Designing a nanobody against the transcriptional regulator SlyA

A protein surface that mixes acidic side chains, aromatic rings and exposed backbone poses a chemical problem: a binder must cover the nonpolar parts while replacing the water it strips from the polar ones. The site considered here, on the bacterial transcriptional regulator SlyA, was such a surface. All structures and outcomes below are predictions from models, and none has been tested by experiment.

Target sequence: MGQVFKWLSILGRLSNVYADQQFKELNINSSHHVFIIHICINPGITQDKLKTLIYVHPSNITRALDYLEKEEYLTRETFVNDKRTSRLYPTEKAYKAFDTINKVMSDWETMITEDMTEEQAAEFLTLLKQAGNKGTEYFFGR

Starting nanobody: DVQLVESGGGLVQPGGSLRLSCAASESISGIRQLAWYRQGPGEQRELVAVILLDGRTNYADSVKGRFTISRDNAKNMVYLLMSNLRPEDTAVYYCNRDRTSPWGQGTQVTVSS

Folding the sequences together gives this model.
Amino acid sequence: MGQVFKWLSILGRLSNVYADQQFKELNINSSHHVFIIHICINPGITQDKLKTLIYVHPSNITRALDYLEKEEYLTRETFVNDKRTSRLYPTEKAYKAFDTINKVMSDWETMITEDMTEEQAAEFLTLLKQAGNKGTEYFFGR
Amino acid sequence: DVQLVESGGGLVQPGGSLRLSCAASESISGIRQLAWYRQGPGEQRELVAVILLDGRTNYADSVKGRFTISRDNAKNMVYLLMSNLRPEDTAVYYCNRDRTSPWGQGTQVTVSS
Repeated sequence: MGQVFKWLSILGRLSNVYADQQFKELNINSSHHVFIIHICINPGITQDKLKTLIYVHPSNITRALDYLEKEEYLTRETFVNDKRTSRLYPTEKAYKAFDTINKVMSDWETMITEDMTEEQAAEFLTLLKQAGNKGTEYFFGR
Repeated sequence: DVQLVESGGGLVQPGGSLRLSCAASESISGIRQLAWYRQGPGEQRELVAVILLDGRTNYADSVKGRFTISRDNAKNMVYLLMSNLRPEDTAVYYCNRDRTSPWGQGTQVTVSS
């Protein structure tokens, strides 16, 4: 029937529309916020490590990081005597945006689960994680 | 803008120790990331050590085990304890939060035999 595929696609598109609207004042959109999240959680992360966490085309990762650096959300740092590895550090601007992004995502989740009981919302998350893990296994093994 | 003032540099022999200090003009208790950089002759400012508000640290491989970054939020201070200093550690040392804050004058560290 494909109903799971349909509804995941709908929720994905709607979450992007919501993110695009909510993040305008940050001068970012739904292509950017996940990078800010990961870099703020793991300051000093490499671009290669980000590729394993964010499931988008590699050219999109480079483009997003270049934009975020231009917008002063991150710096590319080289440690002394380690010219070969560039590490990504958030700026203070990114840390402030991180708080806003988390609130926006939390508000979205509250809204889409409004008609669910607390137990139904918890089970919804559990089942989503199980399906997501299966999808990750299909593409990346294990 | 937070102002950061470096001190504690000097002339030392190889194998010696120094403790660099960075005094902030404002409370650092809300600043999630602080770092020490250095700039050798003809070089760009490069990252030496980072300390996060939650206590996590990152170090350049060449200083790991010899340098320790710390912060004292109550005193609005960031420190860099340098031990077993080598001639290649000679540089002007700067503290900053993310390169977007104004740079101080730095503090000169000279390691000469």

Residues are numbered sequentially along each chain, not by an antibody scheme, and all mutations were in the binder. The starting nanobody met SlyA with its three variable loops, CDR1 to CDR3, and with part of its framework. Each variant was built on the best design so far.

1. D98E lengthened an acidic CDR3 side chain. The binder's Asp98 had rested against target Thr91 and hydrogen-bonded to the backbone of target Glu92. Binding was modelled for D98E, which hurt it, and the starting design was kept. The variant could not be placed reliably on SlyA; the extra methylene may have spoiled the geometry of that hydrogen bond.

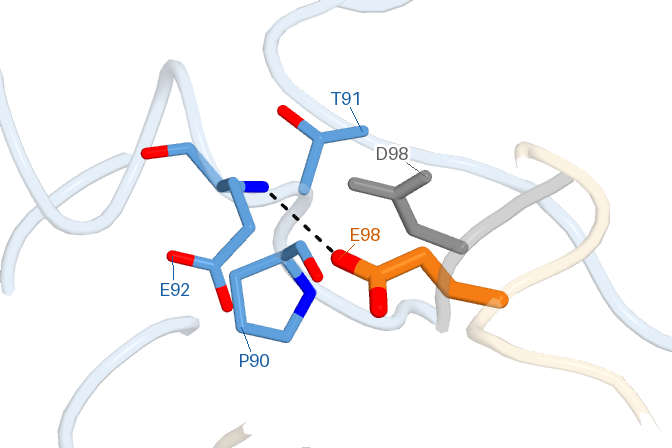
D98E is shown with the old side chain in gray, the new one in orange, and target Pro90, Thr91 and Glu92 in blue. Here and below, any dashes link polar atoms that lie close in one sampled model; the description keeps to bonds found in a majority of the models.

2. G30S+R32Y+Q33P+S101G mainly altered CDR1. The binder's Arg32 had formed a salt bridge with target Asp99, lain against target Tyr95 and bonded to its backbone. Its neighbor Gln33 had touched target Tyr89 and Tyr95, hydrogen-bonding to Tyr95 and the Pro90 backbone. Binder Gly30 only grazed target Glu92, and binder Ser101 had no lasting partner. All told, the variant was predicted to bind far more weakly. No dependable complex emerged, and the blame could not be divided among the mutations.

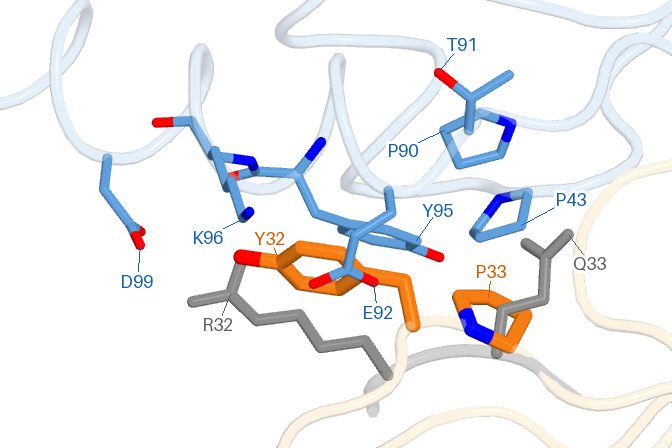
R32Y and Q33P are overlaid on the earlier pose, near target Pro90, Tyr95 and Asp99.

3. R32Y+Q33M+L52I+R56K changed the same CDR1 pair along with CDR2, where Leu52 had touched target Pro43 and Arg56 had bonded to the backbone of target Ile41. Once these mutations were introduced, the nanobody became a much weaker binder in the model. Its placement was uncertain. The CDR2 exchanges were conservative, so the lost polar groups of CDR1 were the likelier cause.

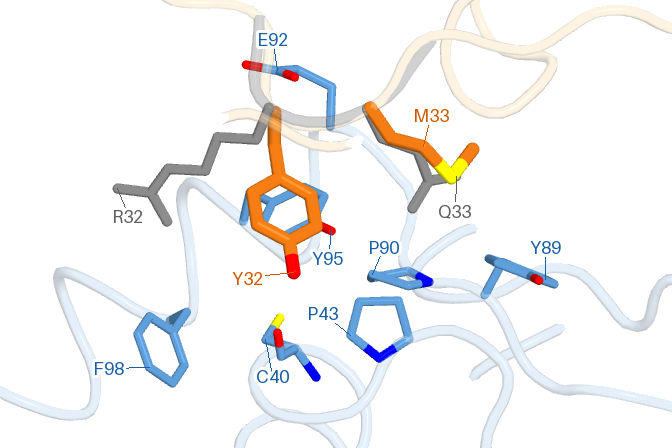
Q33M and R32Y are superimposed on the earlier pose, beside target Tyr89, Pro90 and Tyr95.

4. Q33I alone removed the amide that had bonded to target Pro90 and Tyr95. It was a large predicted loss for binding, with no trustworthy bound structure. Isoleucine has no side-chain donor or acceptor, which suggested that this position needed hydrogen bonds as well as packing.

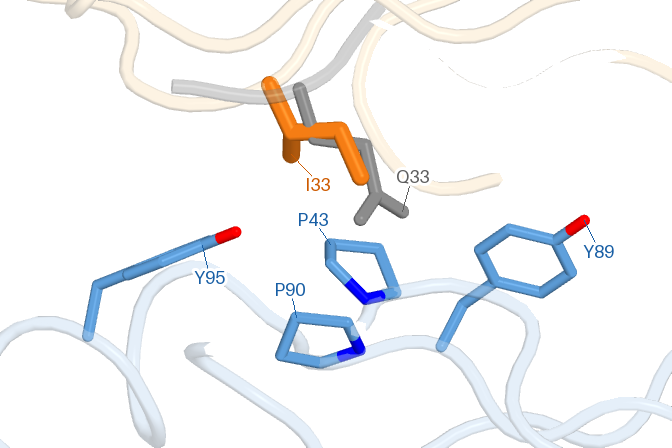
Q33I is shown among target Pro43, Tyr89, Pro90 and Tyr95.

5. T100N replaced a CDR3 threonine that had made no consistent contact with SlyA. Binding was computed for T100N, which helped it, and this became the best design so far. The new Asn100 only brushed target Glu72, Thr75 and Thr91. A small amide may have suited that polar edge, although such light contacts did not fully explain the gain.

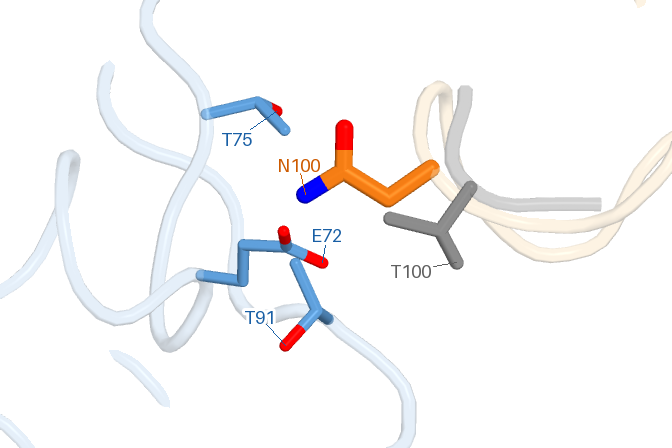
T100N is shown near target Glu72, Thr75 and Thr91.

6. G30S+Y59F+R97K+D98E spanned all three loops. In the binder, Gly30 had lacked a steady partner, Tyr59 had skimmed target Phe79, Arg97 had formed a salt bridge with target Glu92, and Asp98 had held its original contacts. All told, the variant was predicted to bind more strongly, and all four mutations were carried forward with T100N. Lys97 kept the salt bridge, Glu98 stayed against target Thr91 but lost the backbone bond, and Ser30 and Phe59 added no contacts. In the framework, Arg38 and Glu46 regained contact with target Val80, and Leu47 added a backbone bond to target Thr78, while binder Asn58 stopped packing against target Tyr89. Since D98E alone had been unfavorable, the other changes may have offset or accommodated it, but none could be credited individually.

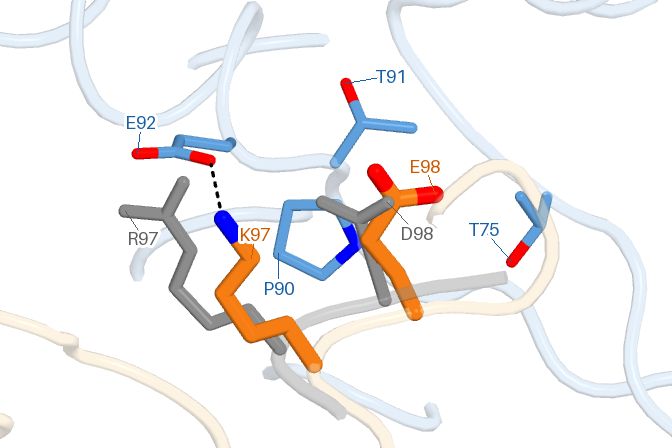
D98E and R97K are shown with target Thr75, Pro90, Thr91 and Glu92.

7. V50D+N58G+R99F+N100S altered CDR2 and CDR3. Binder Val50 had leaned on target Tyr89 and binder Asn58 had hydrogen-bonded to it; in CDR3, Arg99 had paired with target Glu77 and Asn100 had sat at the polar edge. With these mutations, the nanobody became a far weaker predicted binder. No convincing pose was found. Placing a charge against an aromatic ring and removing a salt bridge were both plausible costs.

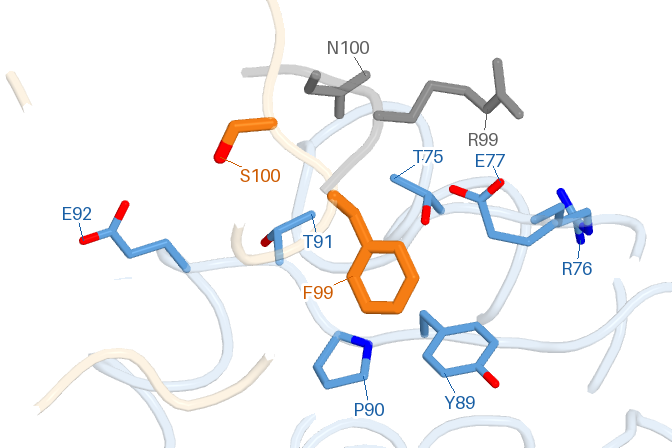
R99F and N100S are laid onto the earlier pose, near target Thr75, Glu77 and Thr91.

8. Q33W+K97N+E98Y+R99Y replaced the CDR1 glutamine and the CDR3 residues that had met target Glu92, Thr91 and Glu77. The set was a large loss for computed binding, and left the binding mode unresolved. Three bulky rings and an amide were probably poor substitutes for the hydrogen bonds and salt bridges removed.

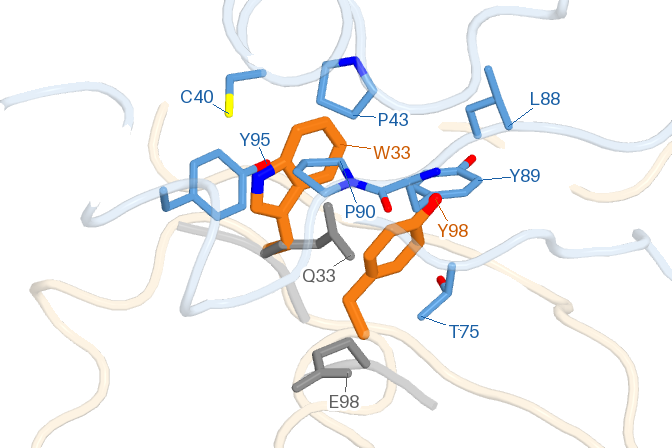
E98Y and Q33W are overlaid on the earlier pose, with target Thr75, Tyr89, Pro90 and Tyr95.

9. Q33F put an aromatic ring in place of the amide bonded to target Pro90 and Tyr95. In the model, Q33F hurt binding severely, and no reliable complex was obtained. Phenylalanine might in principle have stacked on the tyrosine, but as with isoleucine, nonpolar surface apparently could not replace glutamine's hydrogen bonds.

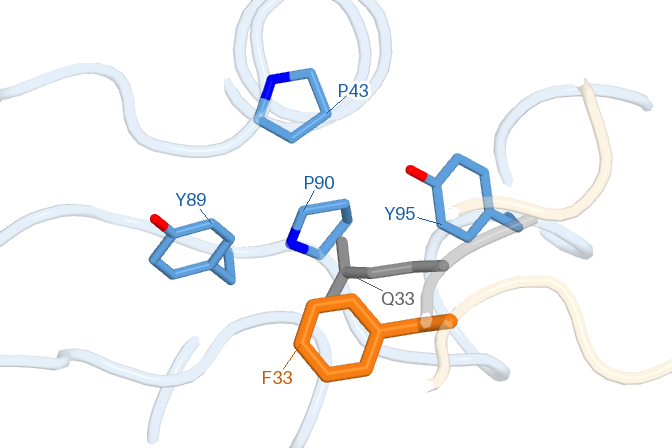
Q33F is shown beside target Tyr89, Pro90 and Tyr95.

10. N100K placed a long cation where asparagine had lightly touched target Glu72, Thr75 and Thr91. All told, the variant was expected to bind far more weakly. Without a credible pose, contacts could not explain the result. Lysine may have been too long for this spot, despite the nearby glutamate.

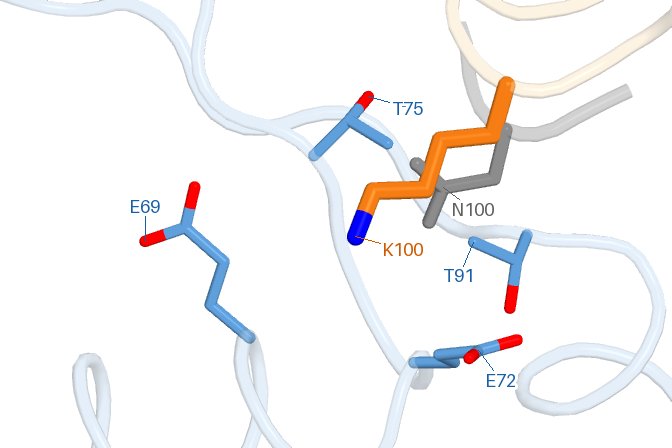
N100K is shown with target Glu69, Glu72, Thr75 and Thr91.

11. R32Y+Q33M+K97R+E98D changed the CDR1 pair that had held target Pro90, Tyr95 and Asp99, and restored the original CDR3 residues facing target Glu92 and Thr91. Once these mutations were introduced, predicted binding became much weaker. The nanobody could not be positioned with confidence. The restored residues had been compatible with the starting interface, so suspicion fell mainly on CDR1.

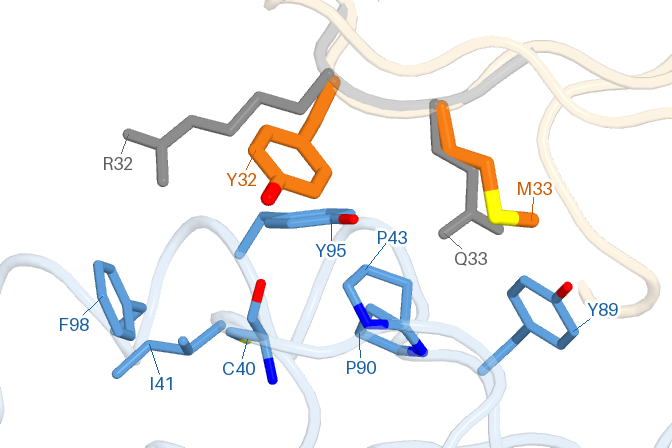
Q33M and R32Y are superimposed on the earlier pose, near target Pro90, Tyr95 and Phe98.

12. R32Y+F59Y+E98D+N100T removed the arginine paired with target Asp99 and reverted three positions lying near target Phe79 and Thr91. This was a large predicted loss for binding. No clear pose emerged even though binder Gln33 remained. Both the missing salt bridge and the reversal of the helpful T100N could have contributed.

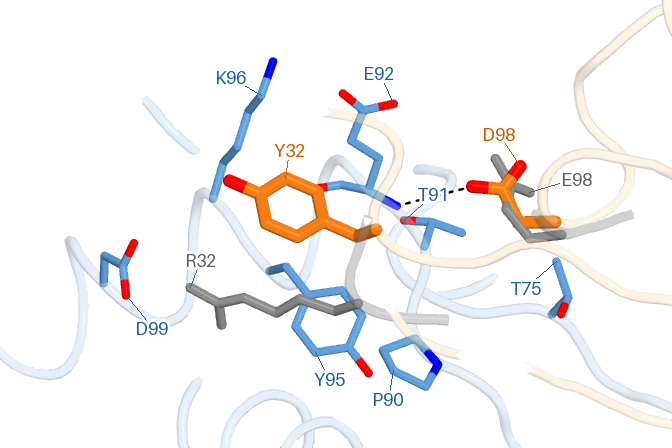
R32Y and E98D are shown with target Thr91, Glu92, Tyr95 and Asp99.

13. N58R+K97E+E98M+N100D changed the charge at four positions, which had respectively bonded to target Tyr89, paired with Glu92, rested on Thr91 and grazed the polar edge. Binding was modelled for the combination, which hurt it greatly. Binder Arg58 touched target Gly44 and Tyr89 and bonded to the Pro43 backbone, but approached the target's positive Arg87. In CDR3, Glu97 lost hold of SlyA, Met98 met target Tyr89, and Asp100 made only glancing contact. Binder Arg32 switched from target Asp99 to Glu92, and the bonds from binder Gln33 to target Tyr95 and binder Leu47 to target Thr78 vanished. Charge repulsion probably outweighed the new contacts.

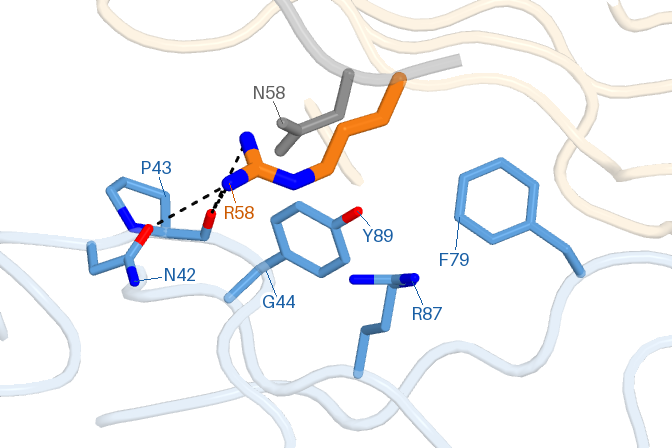
N58R is shown among target Pro43, Gly44, Arg87 and Tyr89.

14. N100L substituted a hydrophobic side chain for the amide that had skimmed target Glu72, Thr75 and Thr91. Overall, the variant was computed to bind far more weakly. Leucine packed against target Glu72 and Thr75, but binder Lys97 lost its salt bridge and binder Gln33 its bond to the target backbone. Fitting a larger group here may have pulled more valuable contacts out of register.

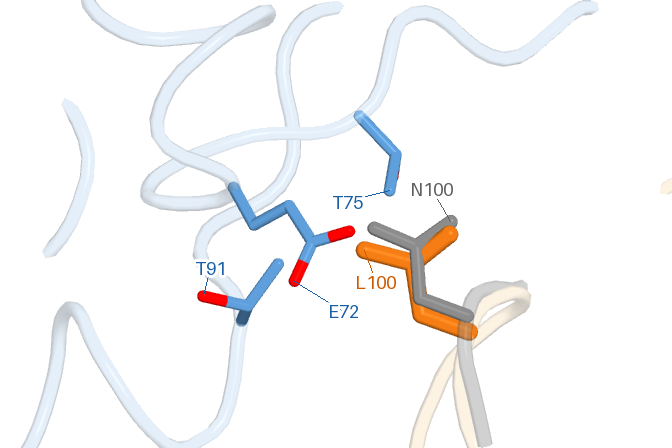
N100L is shown beside target Glu72, Thr75 and Thr91.

15. R32V shortened the CDR1 residue that had lain against target Tyr95 and paired with target Asp99. Once R32V was introduced, the nanobody became a weaker predicted binder. Valine still touched the tyrosine, but the salt bridge disappeared, as did the bond from binder Gln33 to target Pro90. Arginine thus seemed to supply a useful charge and perhaps to steady its neighbor.

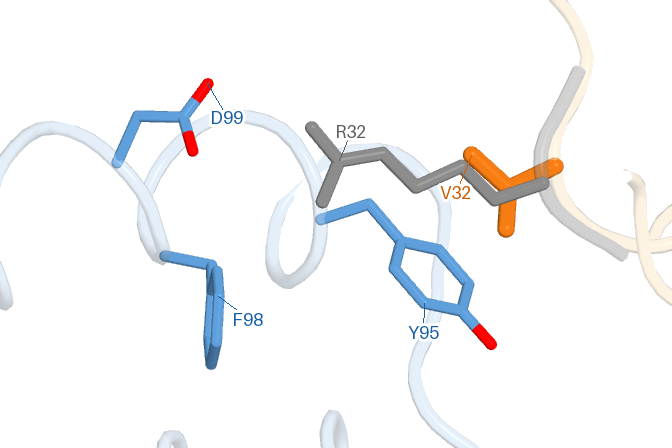
R32V is shown with target Tyr95, Phe98 and Asp99.

16. R99Q neutralized the CDR3 arginine that had packed against target Glu77 and formed a salt bridge with it. R99Q was a large loss for modelled binding. Glutamine still touched the glutamate and made a backbone hydrogen bond to it, which suggested that the positive charge was what mattered.

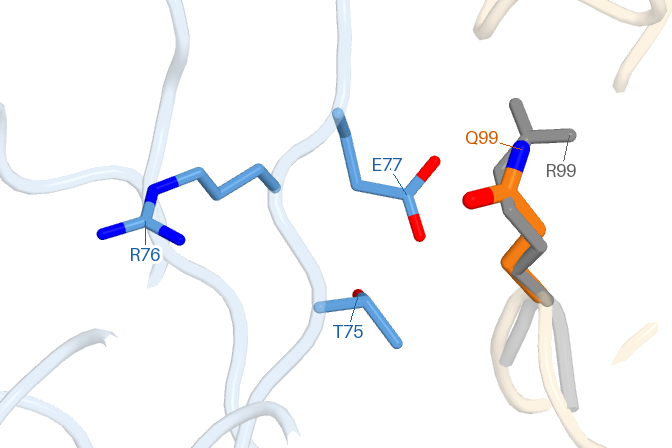
R99Q is shown next to target Thr75, Arg76 and Glu77.

17. V50I added one carbon to the CDR2 valine resting on target Tyr89. Binding was computed for V50I, which hurt it. Isoleucine kept the ring contact, but binder Asn58 lost its hydrogen bond to the same tyrosine, perhaps because the extra bulk nudged the two apart.

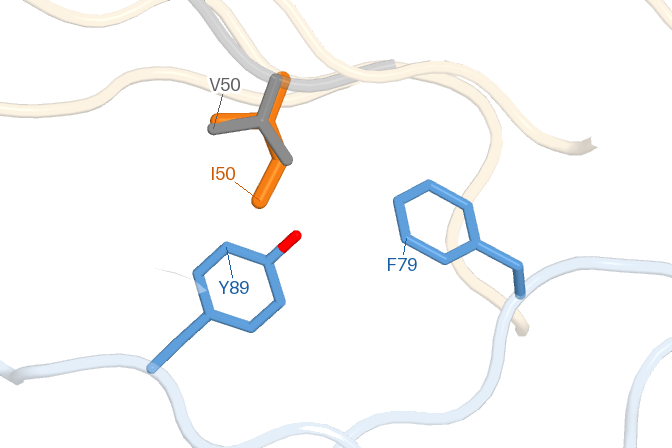
V50I is shown with target Phe79 and Tyr89.

The best design overall was variant 6, which carried G30S+Y59F+R97K+D98E+T100N. It was predicted to bind far better than the starting nanobody, with moderate confidence in the modelled interface.

Final sequence: DVQLVESGGGLVQPGGSLRLSCAASESISSIRQLAWYRQGPGEQRELVAVILLDGRTNFADSVKGRFTISRDNAKNMVYLLMSNLRPEDTAVYYCNKERNSPWGQGTQVTVSS

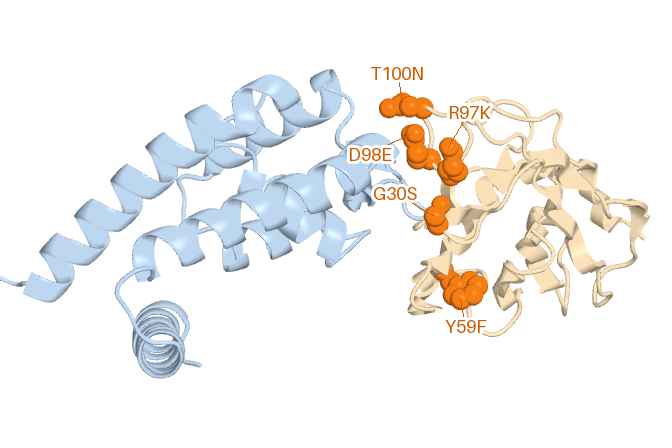
The whole final complex is shown with SlyA in pale blue, the nanobody in pale orange, and the side chains that differ from the start as orange spheres.

The predictions favored a binder that answered SlyA's acidic residues with positive charges: binder Arg32 for target Asp99, Lys97 (or originally arginine) for target Glu92, and Arg99 for target Glu77. Single mutations supported this at positions 32 and 99, whereas position 97 changed only alongside others. They also favored glutamine at binder position 33, bonded to target Pro90 and Tyr95, a compact Val50 with Asn58 against target Tyr89, and a small neutral amide at position 100. The framework shared the interface, notably through Leu47 and its backbone bonds to target Thr78 and Val80, although it was never mutated.

The changes to avoid, on these predictions, were nonpolar or aromatic replacements for binder Gln33, removal or reversal of the positive charges, and extra bulk at positions 50 and 100. New contacts did not appear to compensate when they came at the expense of established hydrogen bonds and salt bridges.